# A minibinder at the edge of a Kribbella SH3 domain-containing protein

The starting design, an 83-residue minibinder, lays its fourth strand alongside a strand of the target, an SH3 domain-containing protein from Kribbella.

Target sequence: MSRLVNIGRVVAGTALAASSLAVINVSSAHAIDCSQSFPDNSPNSVLIAKPDSAYHTGPGAACAVKDHRSGQANILCYKFNEFGHRWFYARDLSTPNLTGWIWEGNTEGIAGVQPRRCGA

Starting binder: MLLFRLDLDDRDLSPEAFKKEVTRQLEEFFRREGLPVESITYRTEERDGRTVTAFYVRLKDGTRYYFEFLDGGRRRRRFFALA

Predicted complex (target, then binder):
């Protein structure tokens, strides 16, 4: 009796062990650091922001928006976030100046000295 | 200060035509500035459903400029103020 019950429980446990659930749930979370900043010593690298583009506190859409700006900004450096998206740490030149993170998809292009990876 | 203006006249260019036209405008820009170009090369990359084309300009004096355009440069005009 107890051996058959143990076998049956192992089979039921196998259904819970197919709980690929734990594997699925654990591996999908990433935390983007939304408070990153870097020195303003980049040479003459610029981007053109699309109209009313968001500048964020960090290199991800989930990071808070600091403000919206249009037009030219100095690129200080760039980063690829955990999702493979390129973000520029940039200083918008309008008054008042704003430094923040802008997604490459919110740019029309860049020019000047080739931008460097942040921390390089 | 160098002021480069890309002017595409609102045309829908093929990827190949876009690269040739941007190269032509860069060559003309640097020629007018009196800055002899040694070479212009480019690379195209697809990222997140958009085309990113980078242009590498080398002047004869060794100076290098980098230009990058997203979405095949569909805007009529873009200004870049370079120091």
């Amino acid at each position: 009796m107890s051996r058959l019950v143990n076998i049956g429980r192992v089979v039921a446990g196998t259904a819970l062990a197919a709980s690929s659930l734990a594997v699925i749930n654990v591996s999908s979370a990433h935390a983007i650091d939304c408070s990153q900043s870097f020195p303003d010593n980049s040479p003459n690298s610029v981007l053109i922001a699309k109209p009313d583009s968001a500048y964020h506190t960090g290199p991800g859409a989930a990071c808070a928006v600091k403000d919206h700006r249009s037009g030219q900004a100095n690129i200080l450096c760039y980063k690829f976030n955990e999702f493979g998206h390129r973000w520029f740490y940039a200083r918008d030149l309008s008054t008042p100046n704003l430094t923040g993170w802008i997604w490459e998809g919110n740019t029309e292009g860049i020019a000047g000295v080739q931008p460097r990876r942040c921390g390089a | 200060m160098l002021l480069f203006r890309l002017d595409l006249d609102d045309r829908d260019l093929s990827p190949e035509a876009f690269k040739k036209e941007v190269t032509r405008q860069l060559e003309e820009f640097f020629r007018r500035e009196g800055l002899p170009v040694e070479s212009i090369t480019y690379r195209t990359e697809e990222r997140d459903g958009r085309t990113v084309t980078a242009f590498y300009v080398r002047l004869k004096d060794g100076t290098r400029y980098y230009f990058e355009f997203l979405d095949g440069g569909r805007r009529r005009r873009r200004f870049f103020a370079l120091a």

Binder Tyr66 and Glu68 form backbone hydrogen bonds with target Gly112 and Ile110. On the fifth strand, binder Phe80 covers a nonpolar patch around target Ile48 and Ile110. Salt bridges join binder Arg47 to target Glu104, binder Glu68 to target Arg86, and binder Arg75 and Arg78 to target Glu108.

All structures and effects come from comparing computed models, not from measurement. The starting design is the first lead, and each candidate is built from and judged against the current lead.

## 1. F79H/F80L

For the F79H/F80L variant, predicted binding strength shrinks sharply. Binder Phe79 only grazes the target, whereas Phe80 covers the nonpolar patch. Neither replacement holds a contact, and binder Ala81 loses its hydrogen bond to target Gln72, suggesting that the fifth strand loosens.

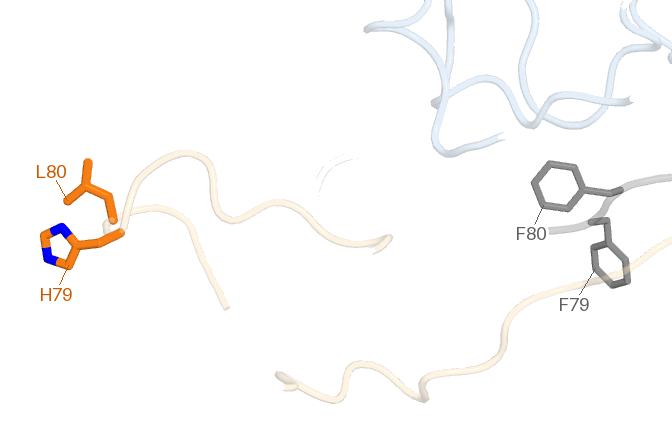
F79H/F80L, with the old binder overlaid on the new pose, old side chains gray and new ones orange; target residues, blue in other close-ups, are too distant to appear. Dashes in these pictures mark polar contacts in a single prediction; the description keeps to bonds found in a majority of the models.

## 2. F67D/R78K

With F67D/R78K in place, the binder is predicted to underperform the current lead badly. No reliable binding arrangement emerges. Lysine keeps the charge that binder Arg78 offers target Glu108, but aspartate puts a carboxylate where a ring met target Ala111, plausibly the costlier change.

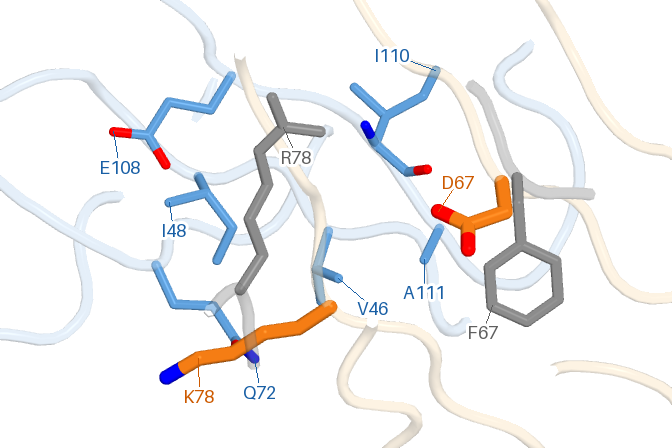
F67D/R78K overlaid on the lead's pose, near target Ile48, Glu108 and Ala111.

## 3. D48L/Y65L

All told, the D48L/Y65L variant is predicted to bind more weakly. Binder Leu48 removes a negative charge near target Glu104 and touches target His85, while binder Leu65 keeps the contact with target Gly112. The binder repositions, but these benign-looking contacts do not explain the loss.

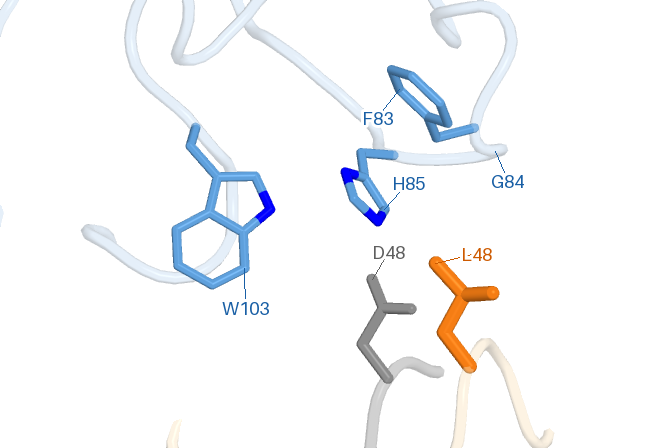
D48L near target His85 and Trp103.

## 4. Y66A/E68A

Applied to the current lead, Y66A/E68A strongly disfavors binding in the model. Placement becomes uncertain. Alanine can still pair through its backbone, but cannot replace binder Tyr66 against target Ile110, Gln114 and Pro115, or binder Glu68 against target Arg86. Strand pairing probably needs side-chain support.

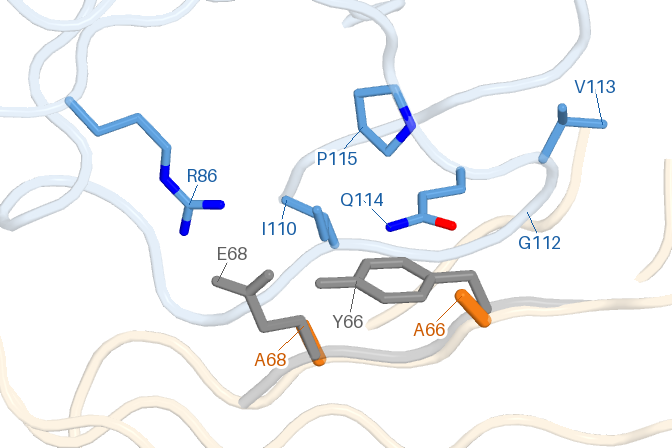
Y66A/E68A overlaid on the lead's pose, near target Arg86, Ile110 and Pro115.

## 5. Y66M/L70Y

The predicted verdict on Y66M/L70Y is a severely impaired binder. Binder Met66 preserves the tyrosine's contacts. Binder position 70 leaves target Glu104, its new ring meeting target Thr107, Glu108 and Gly109 and hydrogen-bonding to Arg86. The binder moves and its Asp71 loses a salt bridge to target Lys50, so the larger ring may be displacing it.

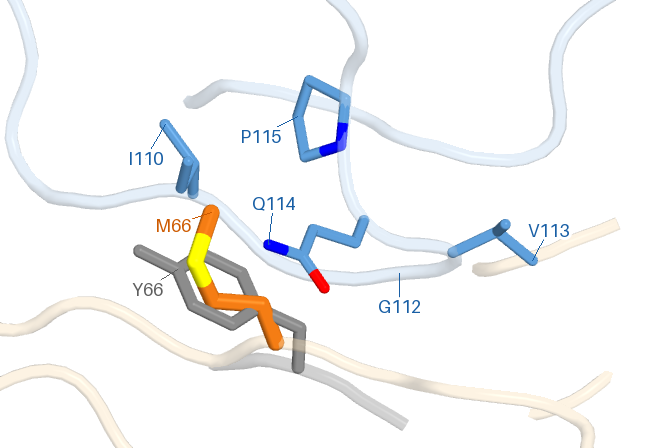
Y66M beside target Ile110, Gln114 and Pro115.

## 6. Y65T/Y66S

For the Y65T/Y66S variant, computed binding strength falls steeply. The model cannot place the binder with confidence. Two rings that lay along target Gly112 and its neighbors become small polar groups, which probably offer too little nonpolar surface.

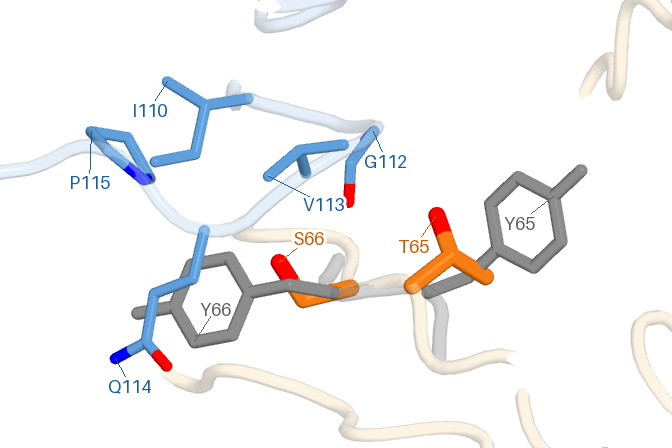
Y65T/Y66S overlaid on the lead's pose, near target Ile110, Gly112 and Pro115.

## 7. F79Q/L82H

With F79Q/L82H in place, the binder is expected to fall far short of the current lead. No dependable complex appears. Binder Leu82 lay against target Ala111, a methyl group poorly suited to histidine's polar ring. Binder Phe79 makes little contact, though losing it might unsettle the strand.

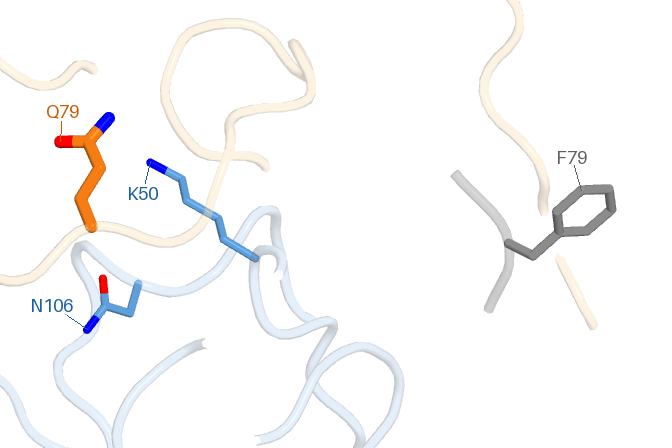
F79Q overlaid on the lead's pose, near target Lys50 and Asn106.

## 8. Y65T/A83H

Overall, the Y65T/A83H variant is predicted to bind more weakly. Binder Thr65 only brushes target Gly112, and binder His83 gives up the alanine's contact with target Asn44. Hydrogen bonds from binder Arg78 and Ala81 also vanish, consistent with a looser fifth strand.

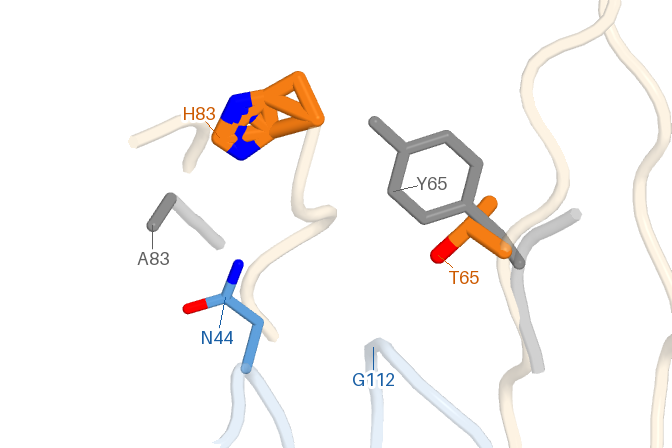
Y65T/A83H near target Asn44 and Gly112.

## 9. R50H/Y56W

Applied to the current lead, R50H/Y56W is predicted to favor binding. Binder His50 retains the arginine's contact with target Trp103 and trades target Gly105 for a hydrogen bond to Glu104. Binder Trp56 hydrogen-bonds to target Gln114, which the tyrosine hardly reached.

Both rings carry an NH donor, and their new bonds may outweigh the lost salt bridge from binder Asp71 and hydrogen bond from binder Arg78. Neither mutation can be credited alone. This candidate becomes the current lead.

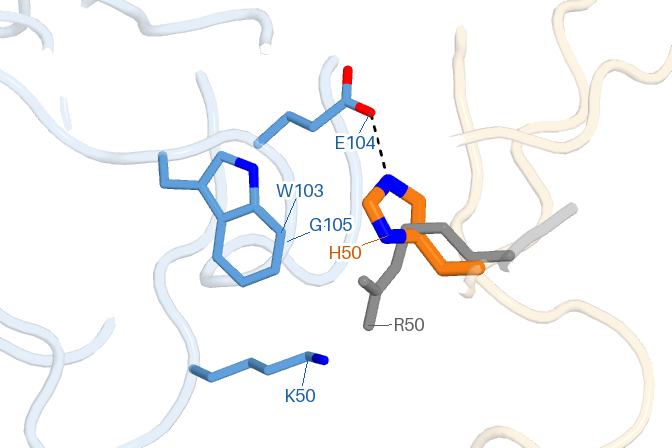
R50H beside target Trp103, Glu104 and Gly105.

## 10. R5E/G72M

The computed verdict on R5E/G72M is a roughly equivalent binder. Neither binder position engages the target before or after, which probably explains why even a charge reversal passes unnoticed. The lead is unchanged.

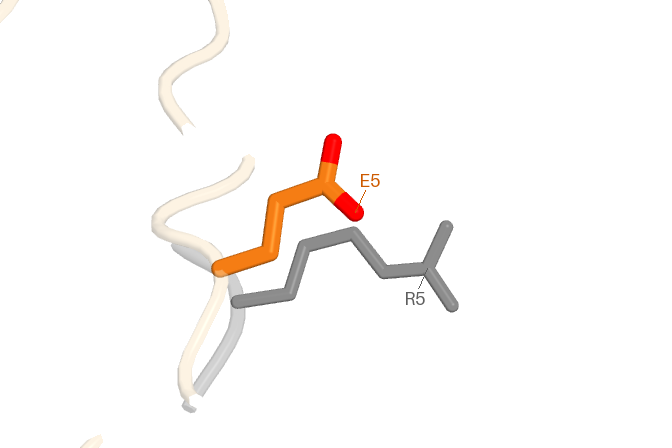
R5E, with no target residue near enough to draw.

## 11. D7S/F80R

For the D7S/F80R variant, predicted binding strength declines. Binder position 7 stays clear of the interface. Binder Arg80 abandons the patch around target Val46, Ile48 and Ile110, which offers its charge no partner. Binder Ala81 and Leu82 lose contacts too, making F80R the likelier cause.

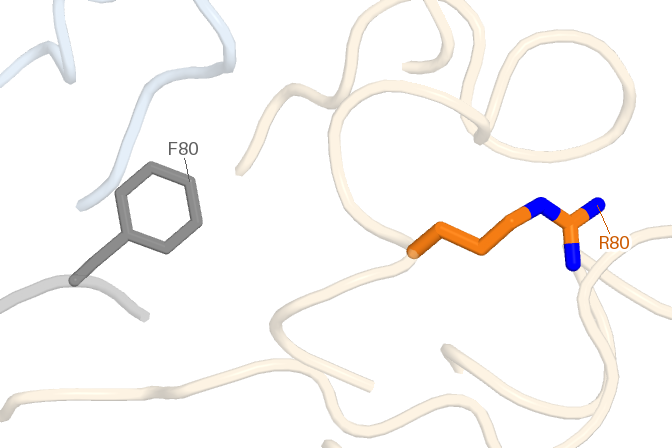
F80R, with the old binder overlaid on the new pose and no target residue in range.

## 12. F67D/F80Y

With F67D/F80Y in place, the binder is modelled to underperform the current lead by far. Its placement is unreliable. Both binder phenylalanines touched target Ala111; one becomes charged and the other gains a hydroxyl. A second large loss involving F67D casts suspicion on the aspartate without isolating it.

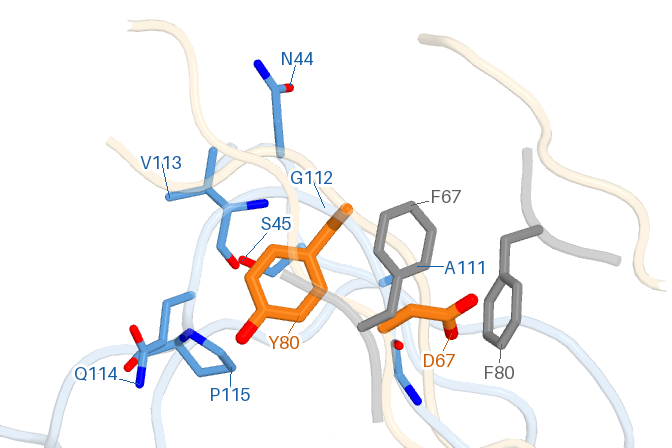
F67D/F80Y overlaid on the lead's pose, near target Ile110, Ala111 and Gly112.

## 13. H50M/Y66I

All told, the H50M/Y66I variant is predicted to bind much as the current lead does. Binder Met50 still touches target Trp103 and Glu104, without the hydrogen bond. Binder Ile66 keeps its backbone bond and its contact with target Gln114, but loses target Ile110 and Pro115.

Binder Trp56 gives up its bond to target Gln114, while binder Arg64 gains a backbone bond there, perhaps compensating. Neither replaced ring appears indispensable, and the lead stands.

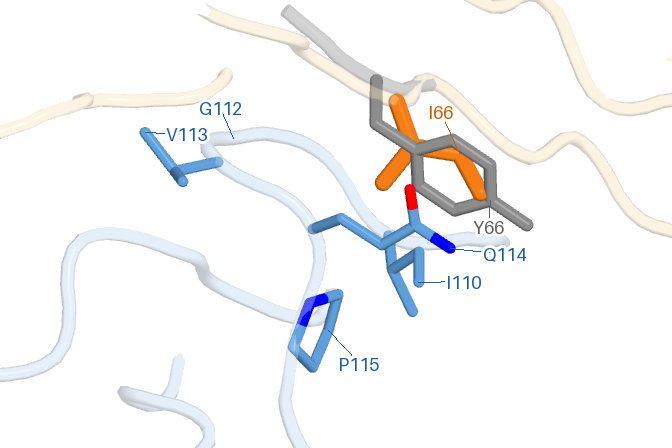
Y66I beside target Ile110, Gly112 and Gln114.

## 14. R47K/E68K

Applied to the current lead, R47K/E68K is predicted to disfavor binding heavily. No trustworthy arrangement results. Lysine preserves the charge that binder Arg47 presents to target Glu104. At binder position 68, it replaces a salt bridge with a positive charge likely to repel target Arg86.

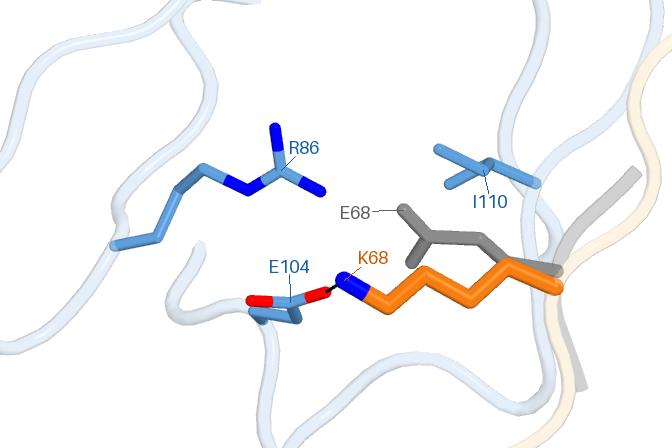
E68K near target Arg86, Glu104 and Ile110.

## 15. R47I/L70Y

The modelled verdict on R47I/L70Y is a greatly impaired binder. The complex is poorly defined. Isoleucine cannot form binder Arg47's salt bridge to target Glu104. Tyrosine may crowd the spot where binder Leu70 touches target Gly105 and pairs with the backbone of Glu108.

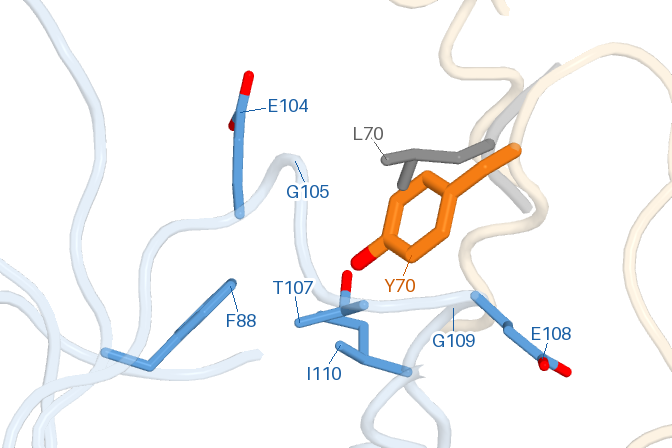
L70Y overlaid on the lead's pose, near target Glu104, Gly105 and Glu108.

## 16. D48L/L70A

For the D48L/L70A variant, expected binding strength drops. Binder Leu48 still touches target His85, but binder Ala70 loses target Gly105 and the backbone bond to Glu108. Binder His50 also leaves target Trp103. Leucine may be the size that fits position 70, although D48L accompanied an earlier loss too.

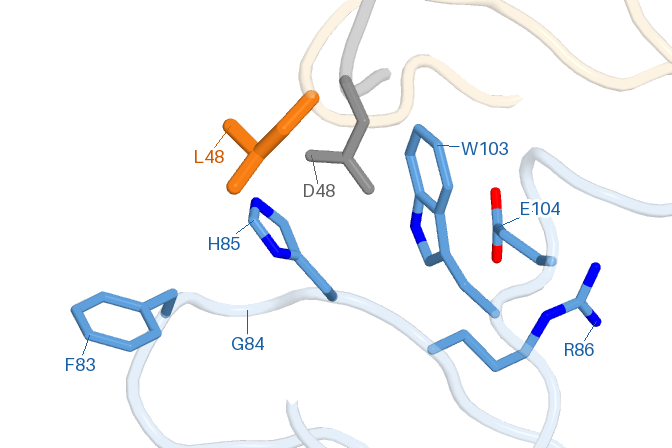
D48L near target His85, Arg86 and Glu104.

## 17. L82V/A83L

With L82V/A83L in place, the binder is predicted to outperform the current lead. Binder Leu83, whose predecessor touched target Asn44, takes over target Ala111 from position 82. Binder Val82 makes the backbone bond to target Gln72 previously made by Ala81. Binder Phe79 replaces its neighbor Phe80 against target Ile48, Gly109 and Ile110.

The fifth strand thus appears to slide by one residue, perhaps helped by valine's preference for strands and leucine's larger nonpolar surface. Binder Asp48 also gains a hydrogen bond to target His85. Both mutations pass into the new lead.

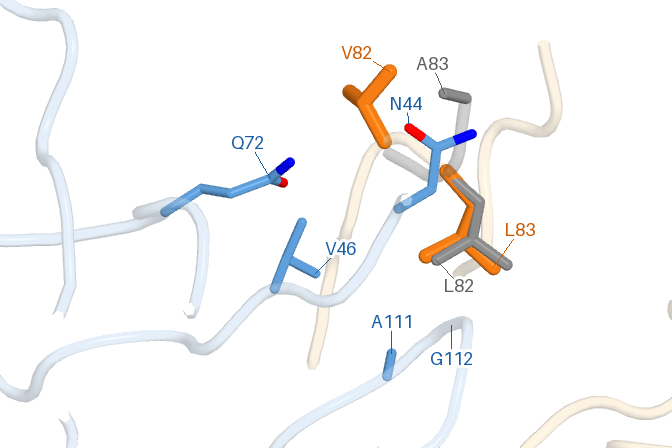
L82V/A83L near target Val46, Gln72 and Ala111.

## 18. V52N/E68W

On balance, the V52N/E68W variant is predicted to bind about as strongly as the current lead. Binder position 52 remains marginal. Binder Trp68 forfeits the salt bridge to target Arg86 but keeps its backbone bond and spreads over target Glu104, Gly109 and Ile110. This broad contact may offset both the lost bridge and reduced contact from binder Arg47 and His50. The lead stays.

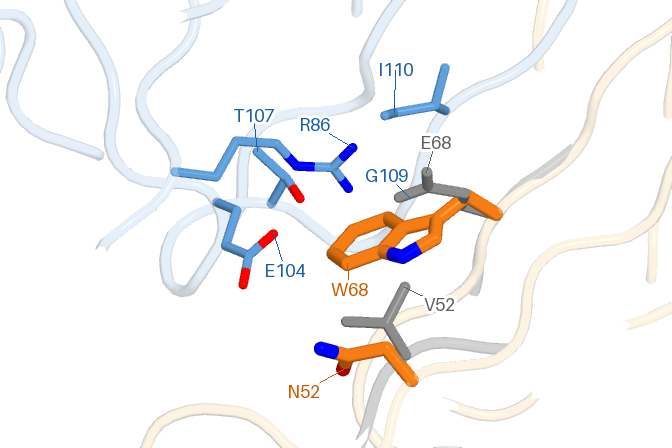
V52N/E68W near target Arg86, Glu104 and Ile110.

## 19. E68M/F79Y

Applied to the current lead, E68M/F79Y disfavors binding in the prediction. Binder Met68 keeps its backbone bond to target Ile110 but loses the bridge to Arg86, perhaps with too little surface to compensate. Binder Tyr79 hydrogen-bonds to the backbone of target Glu108 and Ile110, yet loses nonpolar contact with Ile110 and Ala111. Either exchange could be responsible.

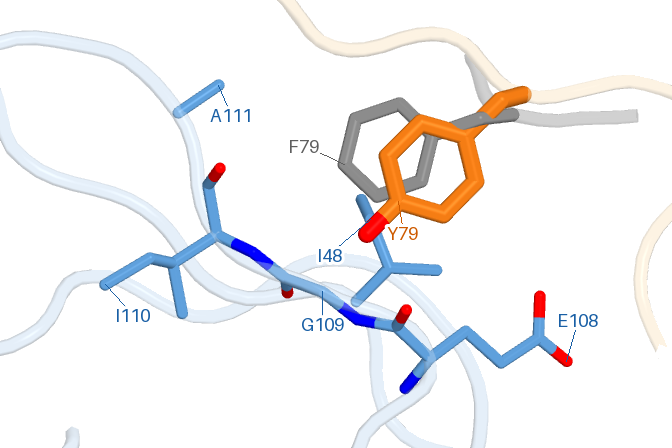
F79Y beside target Ile48, Glu108 and Ile110.

## The final design

The best design is candidate 17, carrying R50H/Y56W/L82V/A83L. Its interface is confidently modelled, and its predicted binding far exceeds that of the start.

Final binder: MLLFRLDLDDRDLSPEAFKKEVTRQLEEFFRREGLPVESITYRTEERDGHTVTAFWVRLKDGTRYYFEFLDGGRRRRRFFAVL

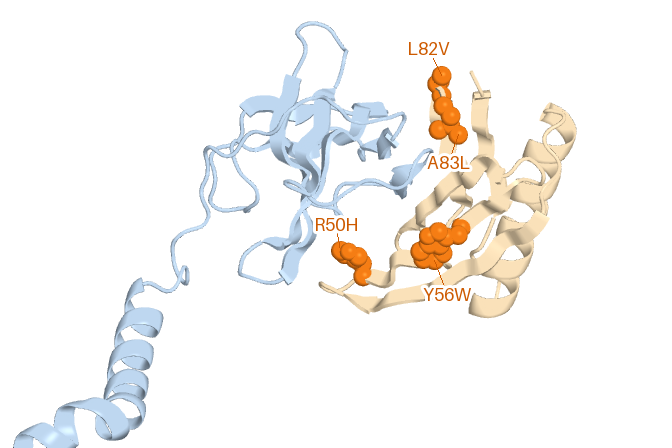
The final complex, with the target pale blue, the binder pale orange and mutated side chains as orange spheres.

## What the target asks of a binder

The predictions favor a strand paired with target Glu108, Ile110 and Gly112 through binder positions 70, 68 and 66, supported by substantial side chains. These are leucine at 70, glutamate or tryptophan at 68, tyrosine or possibly isoleucine at 66, and aromatic rings at 65 and 67.

They also favor a binder phenylalanine on the patch around target Ile48 and Ile110, supplied finally by position 79, with valine at 82 and leucine at 83. Around the rim, binder Arg47 and His50 address target Glu104, while binder Asp48, Trp56 and Arg75 meet target His85, Gln114 and Glu108, respectively.

Because mutations come in pairs, the cautions are inferences. The models argue against charged or polar groups on the nonpolar patch, aspartate at binder position 67, lysine facing target Arg86, very small residues at binder position 66, and tyrosine or alanine at binder position 70.